This nanobody starts out resting on a loop-rich face of mevalonate kinase from Methanosarcinales. Every structure and binding outcome here is computed, and none has been measured.

Target: MITTCAAPGKIYLFGEHAVVYGEHAIACAVELRTRVAVKRSNDISISSNIGTTGLDFQMHPYVSSAIQKLGSPDVSIEITSRIPVGSGLGSSAAVTVATLEAINIECGLGYDKTNIAKMAHEIEQTVQGAASPTDTFVSTFGGVVEIPSRKKLDILDCGIVIGNTNKGASPKKNRTTCKTGSPT

Starting design: QVQLVESGGGLVQAGGSLRLSCAASGLTGPFYLMGWFRQAPGKEREFVAAISRGGSTGYADSVKGRFTISRDNSKNTQYLQMNSLKPEDTAVYYCAAATKPGSGGLADLEYWGQGTQVTVSS

Here is the predicted structure of the unmutated complex.
Amino acid sequence: MITTCAAPGKIYLFGEHAVVYGEHAIACAVELRTRVAVKRSNDISISSNIGTTGLDFQMHPYVSSAIQKLGSPDVSIEITSRIPVGSGLGSSAAVTVATLEAINIECGLGYDKTNIAKMAHEIEQTVQGAASPTDTFVSTFGGVVEIPSRKKLDILDCGIVIGNTNKGASPKKNRTTCKTGSPT
Amino acid sequence: QVQLVESGGGLVQAGGSLRLSCAASGLTGPFYLMGWFRQAPGKEREFVAAISRGGSTGYADSVKGRFTISRDNSKNTQYLQMNSLKPEDTAVYYCAAATKPGSGGLADLEYWGQGTQVTVSS
């Protein structure tokens, strides 16, 4: 069995700096995605653009932390991401959420999306020292979100262009999606 | 300004060895991640090897067991020992580095060298 989950990045539509001053902000999920494929295995293996490792908190810190958080099951993981690193589009949150959800489904752990978002936030705090729960909430649930309430807002029916990517962003219901299937 | 300079490339016969070096300047502390990528004519750039600040390593399947990456944090230098070279290893080899943790499998490599040619003849 292989479970593949894809999680979106995010942008702030309004008020990114205003959150520091206690004002409201609005964030939404974008189409750019990280995909994580998980299958059961005889040991732990993580494959990405920087090679294959076992559990390794230096080379694959987010994925290794997610595996450990979920009880260190023996899984083989393959990561593919379309989110440009350094873009501010939440690439660490996307890989964290997709990894947690893919393991959750493949191993039948029964966590809901609220559990996944909370665990993803905790992992980001551990790896990078400080993290906004907005990134992991948006990567988990998708949609458009008011800050600080975290209320989901109605889906915007419009396109958003993100500079320098030549890709439009749709604020439609972008959220973590998963597929399962037998390898053939 | 951070600069990466590769050295040690050249021509070698199949089965031979080369050692690549990459020296960094313009940064006072060690990089979080350093690594090597290569690009053969007509192909896309591909991952070869990486090493973290703490010494953990990753390799492409095609080089595992033949190549060894290491680093000297006191000199801000990394090395790629390439043994049992094959004609398929012929490429321009690029040194790369990052100052922040990678996002789970994409290369977050902010800095790149100019490249050094490695040619493996049959």

Numbering runs sequentially along each chain, with no antibody scheme. The binder's L33 (CDR1), S52 and S56 (CDR2) lie against the target's Q58 and M59, and S56 hydrogen-bonds to target D56. Framework F47 covers target N49, I50 and G51. In CDR3, S103 meets target S91 and S92, L106 meets N49 and V85, and D108 also rests on V85. This design is the current lead until a mutant beats it.

Weaker or stronger: the binder with S56D? Weaker, by prediction. The serine hydrogen-bonds to target D56 and leans on M59, while the mutant finds no reliable pose. Setting one carboxylate beside another probably trades that bond for repulsion.

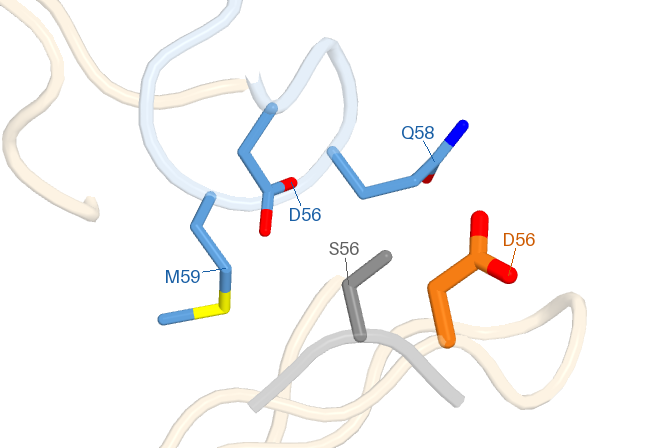
S56D near target D56, Q58 and M59, with the old side chain gray, the new one orange and target residues blue. In every panel, a dashed line is a polar contact in that particular model; only those that persist from model to model count as bonds in the text.

I51L with A107P: keep or toss, binding-wise? Toss; predicted binding worsens. I51 in CDR2 only grazes target M59, and A107 in CDR3 grazes N49, I50 and V85. Such faint contacts do not explain why the pose becomes uncertain, and either substitution could be responsible.

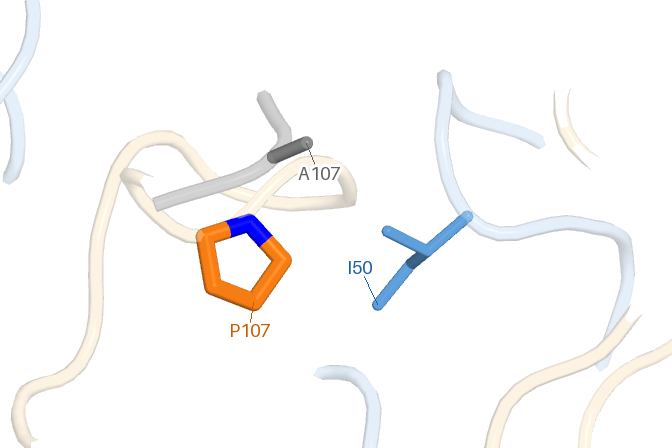
A107P near target I50, with the mutant laid onto the earlier pose.

Does D108S make this binder a better binder? No, a worse one in the model. The aspartate rests on target V85, and with serine no dependable pose emerges. One modest contact hardly accounts for that, so D108 may also help shape CDR3.

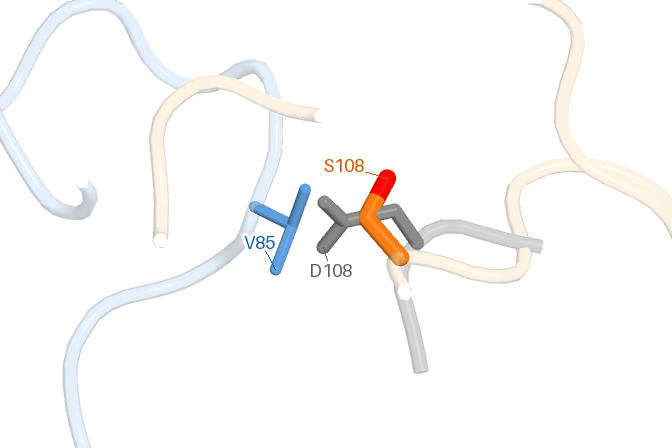
D108S beside target V85.

Is the L33W mutant weaker or stronger? Weaker, as computed. Leucine makes a nonpolar contact with target M59, whereas tryptophan leaves the placement unresolved. Its large rings may not fit here.

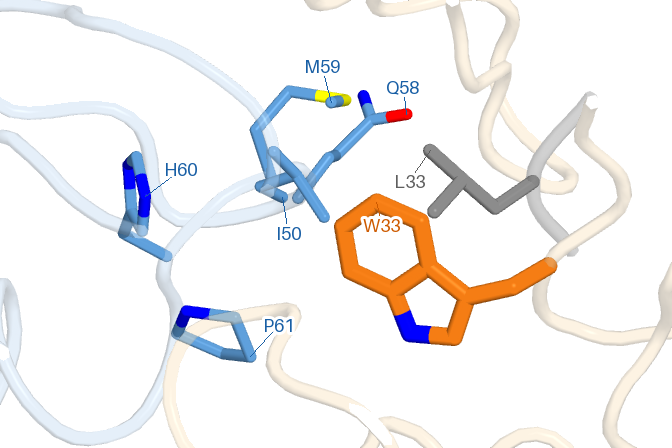
L33W among target I50, Q58, M59, H60 and P61.

A107D: keep or toss? Keep; predicted binding improves, and this becomes the current lead. Where alanine only brushed the target, aspartate settles against I83, and binder P101 reaches target V127. The S56 hydrogen bond and D108's contact drop out, suggesting a shifted pose. The carboxylate may suit the backbone NH groups of the target's nearby glycine-rich loop.

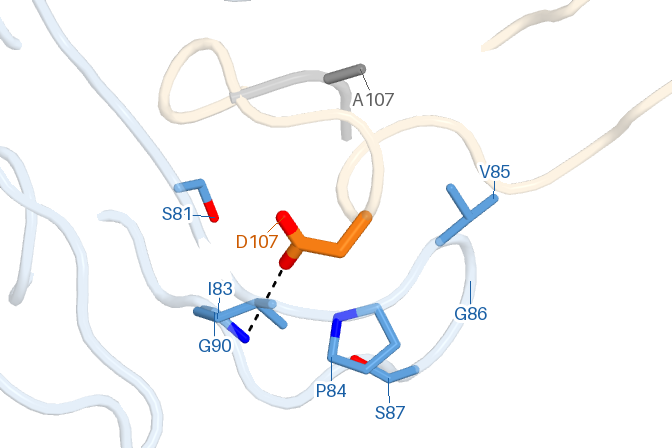
A107D by target I83, V85, G86 and S87, with the old binder laid onto the new pose.

Does G102P make for a better binder? Yes, the prediction says so, and it is carried forward. Glycine skims target P61 and Y62, while proline sits against I50 and P61. Its ring offers nonpolar surface and probably steadies CDR3, outweighing a lost hydrogen bond from binder Y32 to the backbone of target Q58.

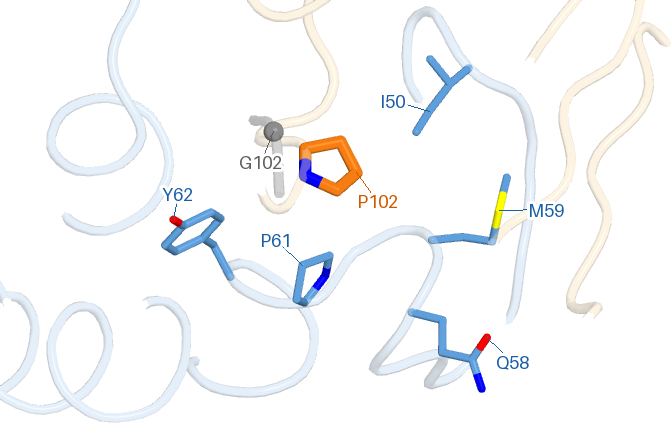
G102P among target I50, M59, P61 and Y62.

Weaker or stronger with Y32F? Neither, by prediction, so the current lead stays. This CDR1 tyrosine only brushes target F57, Q58 and P61, and phenylalanine brushes just Q58. The hydroxyl seems dispensable here. New backbone bonds from CDR3 to target G86 and G88 bring no net gain.

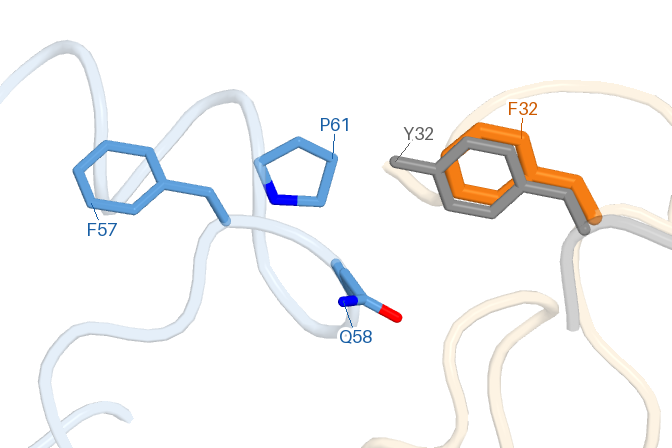
Y32F near target F57, Q58 and P61.

Should P102L be kept or tossed? Tossed; modelled binding worsens. Proline's close fit against target I50 and P61 dwindles to a light touch, and hydrogen bonds gained elsewhere do not compensate. Leucine is also nonpolar, so the ring's shape or stiffness probably matters.

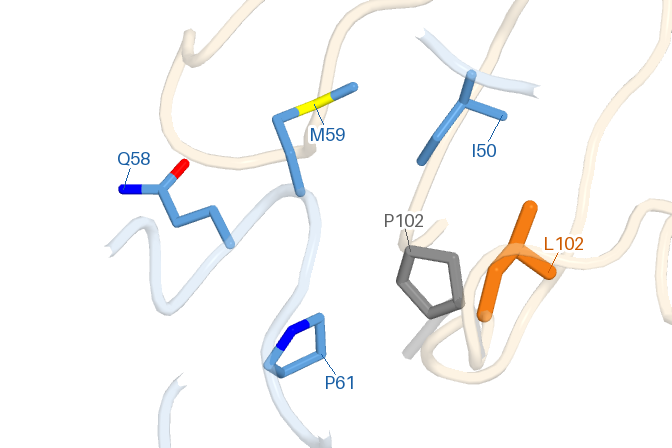
P102L near target I50, Q58, M59 and P61.

Do S103T and G105L together make a better binder? Yes, in the model, and both enter the current lead. Threonine retains serine's contacts with target S92 and V95 and adds Y62 and S91. Glycine 105 hardly met the target, but leucine nestles among T34, I79, T80, S81 and V95. Filling that partly hydrophobic patch is a plausible benefit, though the two substitutions cannot be separated.

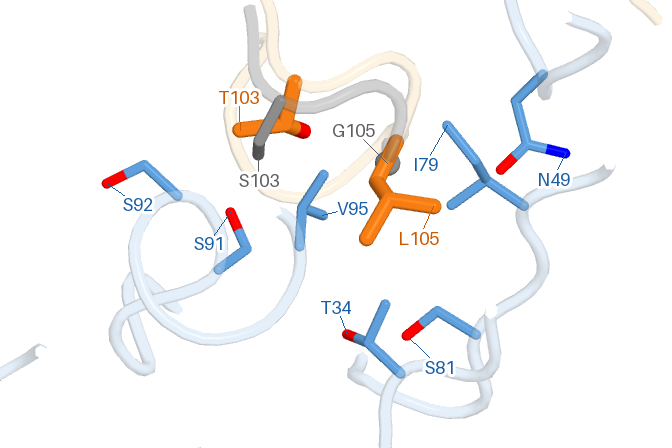
S103T and G105L among target T34, I79, S81, S91, S92 and V95.

Weaker or stronger: the binder with L109F? Neither, as computed, and it is set aside. The CDR3 leucine grazes target G86, while phenylalanine reaches I50. Binder L33 and P102 lose their own contacts with I50, so the ring may merely take over their job.

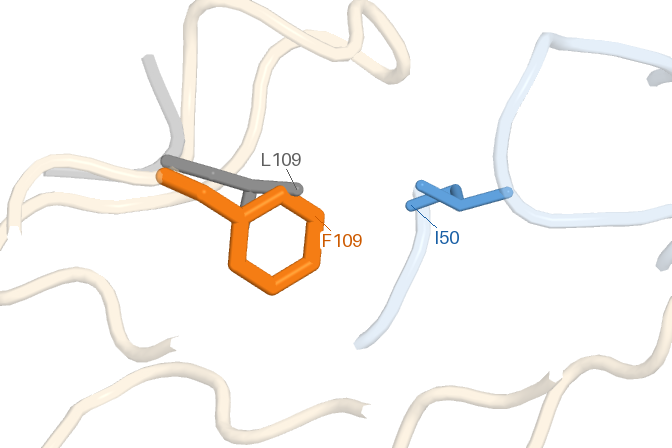
L109F beside target I50.

S56P with L105P: keep or toss? Toss; predicted binding worsens sharply. Proline 56 touches target Q58 and M59 but cannot supply serine's hydrogen bonds to D56 and Q58. Proline 105 gains a backbone bond to target N49 but no longer reaches T34 or T80. Either loss could matter, as could the constraint on two loops.

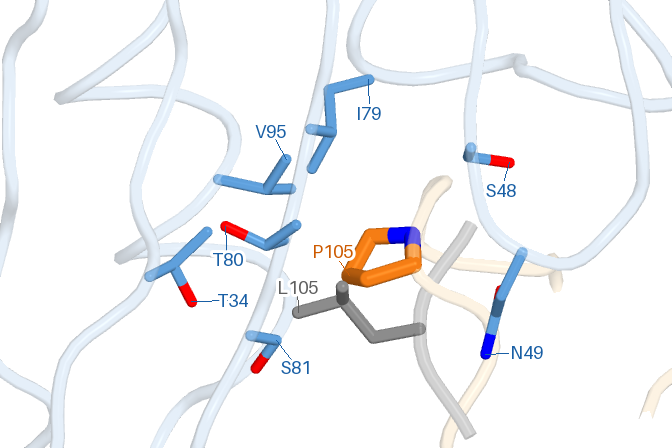
L105P among target T34, N49, I79, S81 and V95.

Does pairing P102Q with G104Y improve the binder? No, it is predicted to be worse. Glutamine gives up proline's hold on target I50, M59 and P61. Tyrosine spreads over the target and hydrogen-bonds to T34 and S81, but glycine's backbone bonds to S48 and N49 vanish, as do binder L33's contacts with I50 and M59. The new bulk may displace a better fit, though neither substitution can be blamed alone.

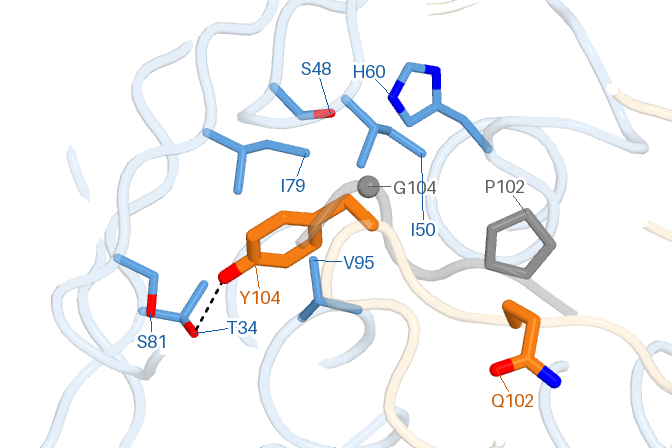
G104Y and P102Q near target T34, S48, I50, I79, S81 and V95.

Weaker or stronger with both L106G and L109F? Stronger, by prediction, and the pair joins the current lead. Glycine gives up leucine's packing on target N49 and V85, and F109 only grazes I50. Yet binder G104 gains a hydrogen bond to N49, and L105 now lies against I83 and bonds to it backbone to backbone. Since L109F alone was neutral, the likelier cause is glycine letting the loop settle closer.

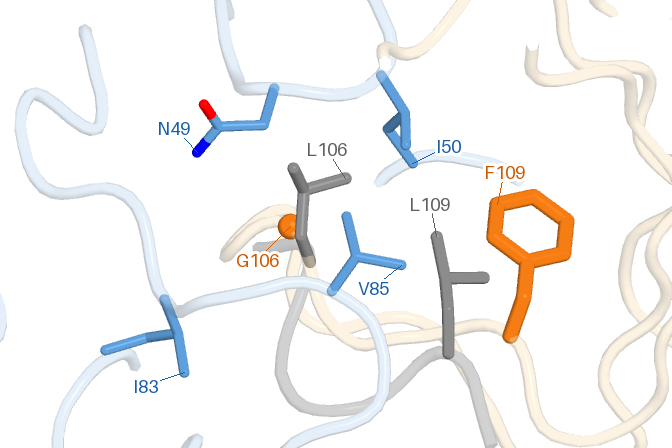
L106G and L109F near target N49, I50, I83 and V85.

G58W: keep or toss? Toss; computed binding is far worse. This CDR2 glycine skims target I50, G51 and M59. Tryptophan hydrogen-bonds to D56 and presses on Q58 and M59, but binder L33 loses M59, and S52 and G54 lose their grip on Q58. The bulky ring seems to wedge its neighbors away.

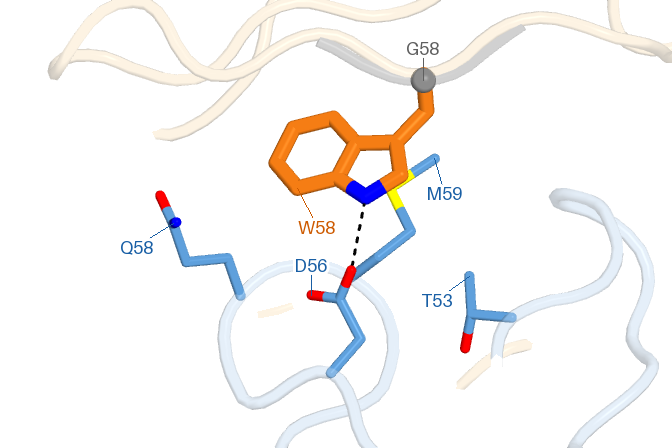
G58W near target T53, D56, Q58 and M59, with the old binder laid onto the new pose.

Does G106Y make this a better binder? No, a worse one in the model. Tyrosine rests on target N49 and V85, which glycine only skimmed, and its backbone bonds to N49. However, binder G104 loses a bond to N49 and L105 loses its bond to I83. A side chain here apparently hinders the loop's close approach.

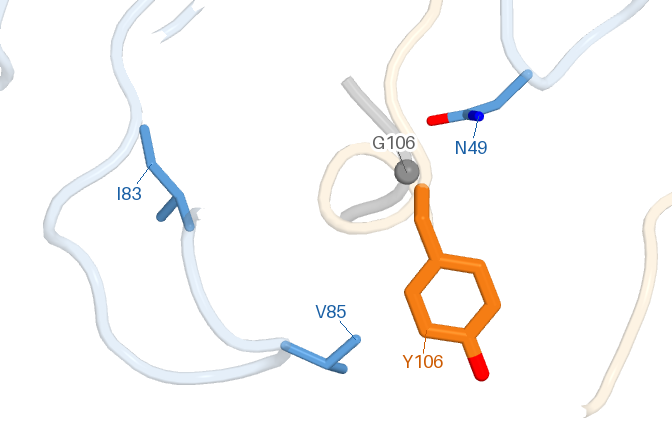
G106Y by target N49, I83 and V85.

Is the P102I mutant weaker or stronger? Much weaker, by prediction. Isoleucine keeps proline's contacts with target I50 and M59 but misses P61. Further along CDR3, G104 loses a bond to N49 and L105 releases I83, suggesting that proline positions the whole loop.

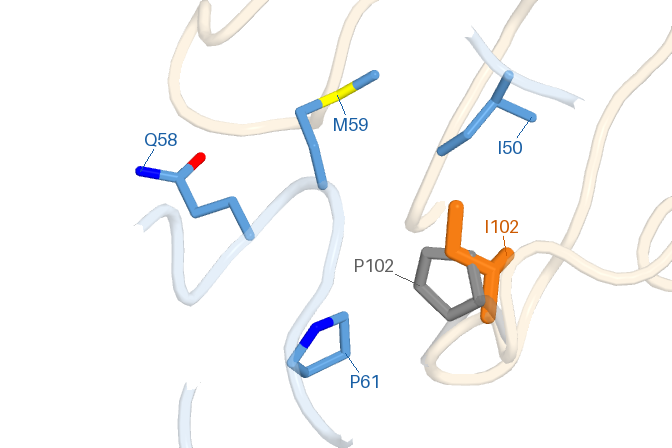
P102I near target I50, Q58, M59 and P61.

Keep or toss S56G with G106K? Toss; modelled binding worsens. Glycine 56 swaps serine's hydrogen bond to target D56 for a backbone bond to Q58. Lysine lies on N49 and V85, and the two CDR3 bonds lost with tyrosine disappear again. Either substitution could contribute.

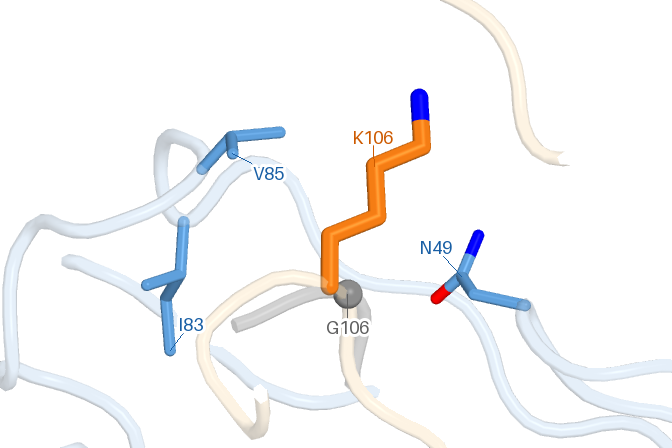
G106K by target N49, I83 and V85.

Do L33G and I51A make a better binder? No, predicted binding is worse. Both trimmed residues lose touch with target M59, and binder P102 slips off I50. The lost leucine contact is a plausible cause, but I51A might also loosen the nanobody's own packing.

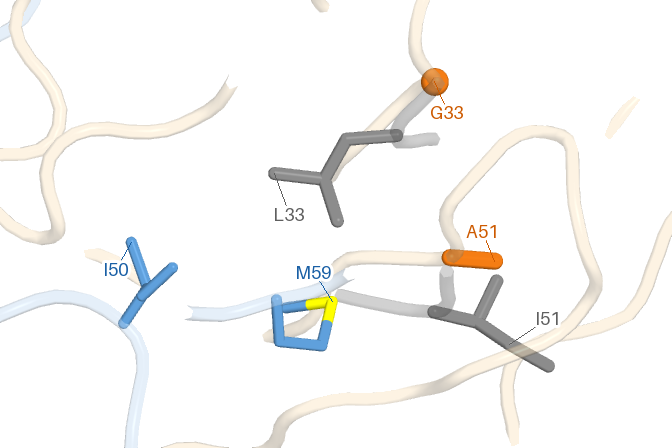
L33G and I51A near target I50 and M59.

The best design overall carries G102P, S103T, G105L, L106G, A107D and L109F, all in CDR3. It is predicted to bind far better than the start, with a confidently modelled interface.

Final design: QVQLVESGGGLVQAGGSLRLSCAASGLTGPFYLMGWFRQAPGKEREFVAAISRGGSTGYADSVKGRFTISRDNSKNTQYLQMNSLKPEDTAVYYCAAATKPPTGLGDDFEYWGQGTQVTVSS

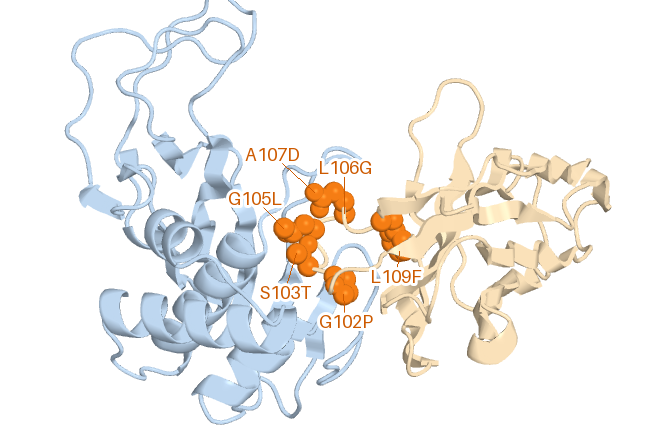
The final complex, with the target pale blue, the binder pale orange and side chains that differ from the start as orange spheres.

The predictions favor a CDR3 that combines nonpolar packing with close backbone contact. Proline suits binder position 102, against target I50, M59 and P61, with P101 and T103 flanking it on Y62. Leucine at 105 covers target T34, I83 and V95. Glycines at 104 and 106 appear to let the loop hydrogen-bond to N49 and I83, while aspartate at 107 bonds to the backbone of L89 and G90. Around target D56, Q58 and M59, the models favor binder L33, small hydrogen-bonding serines at 52 and 56, and glycine at 58. They disfavor a negative charge at 56, tryptophan at 33 or 58, large side chains at 106, and the tested replacements for P102 and D108. On this target, added side-chain contact tends not to pay when it displaces the neighbors' packing or backbone bonds.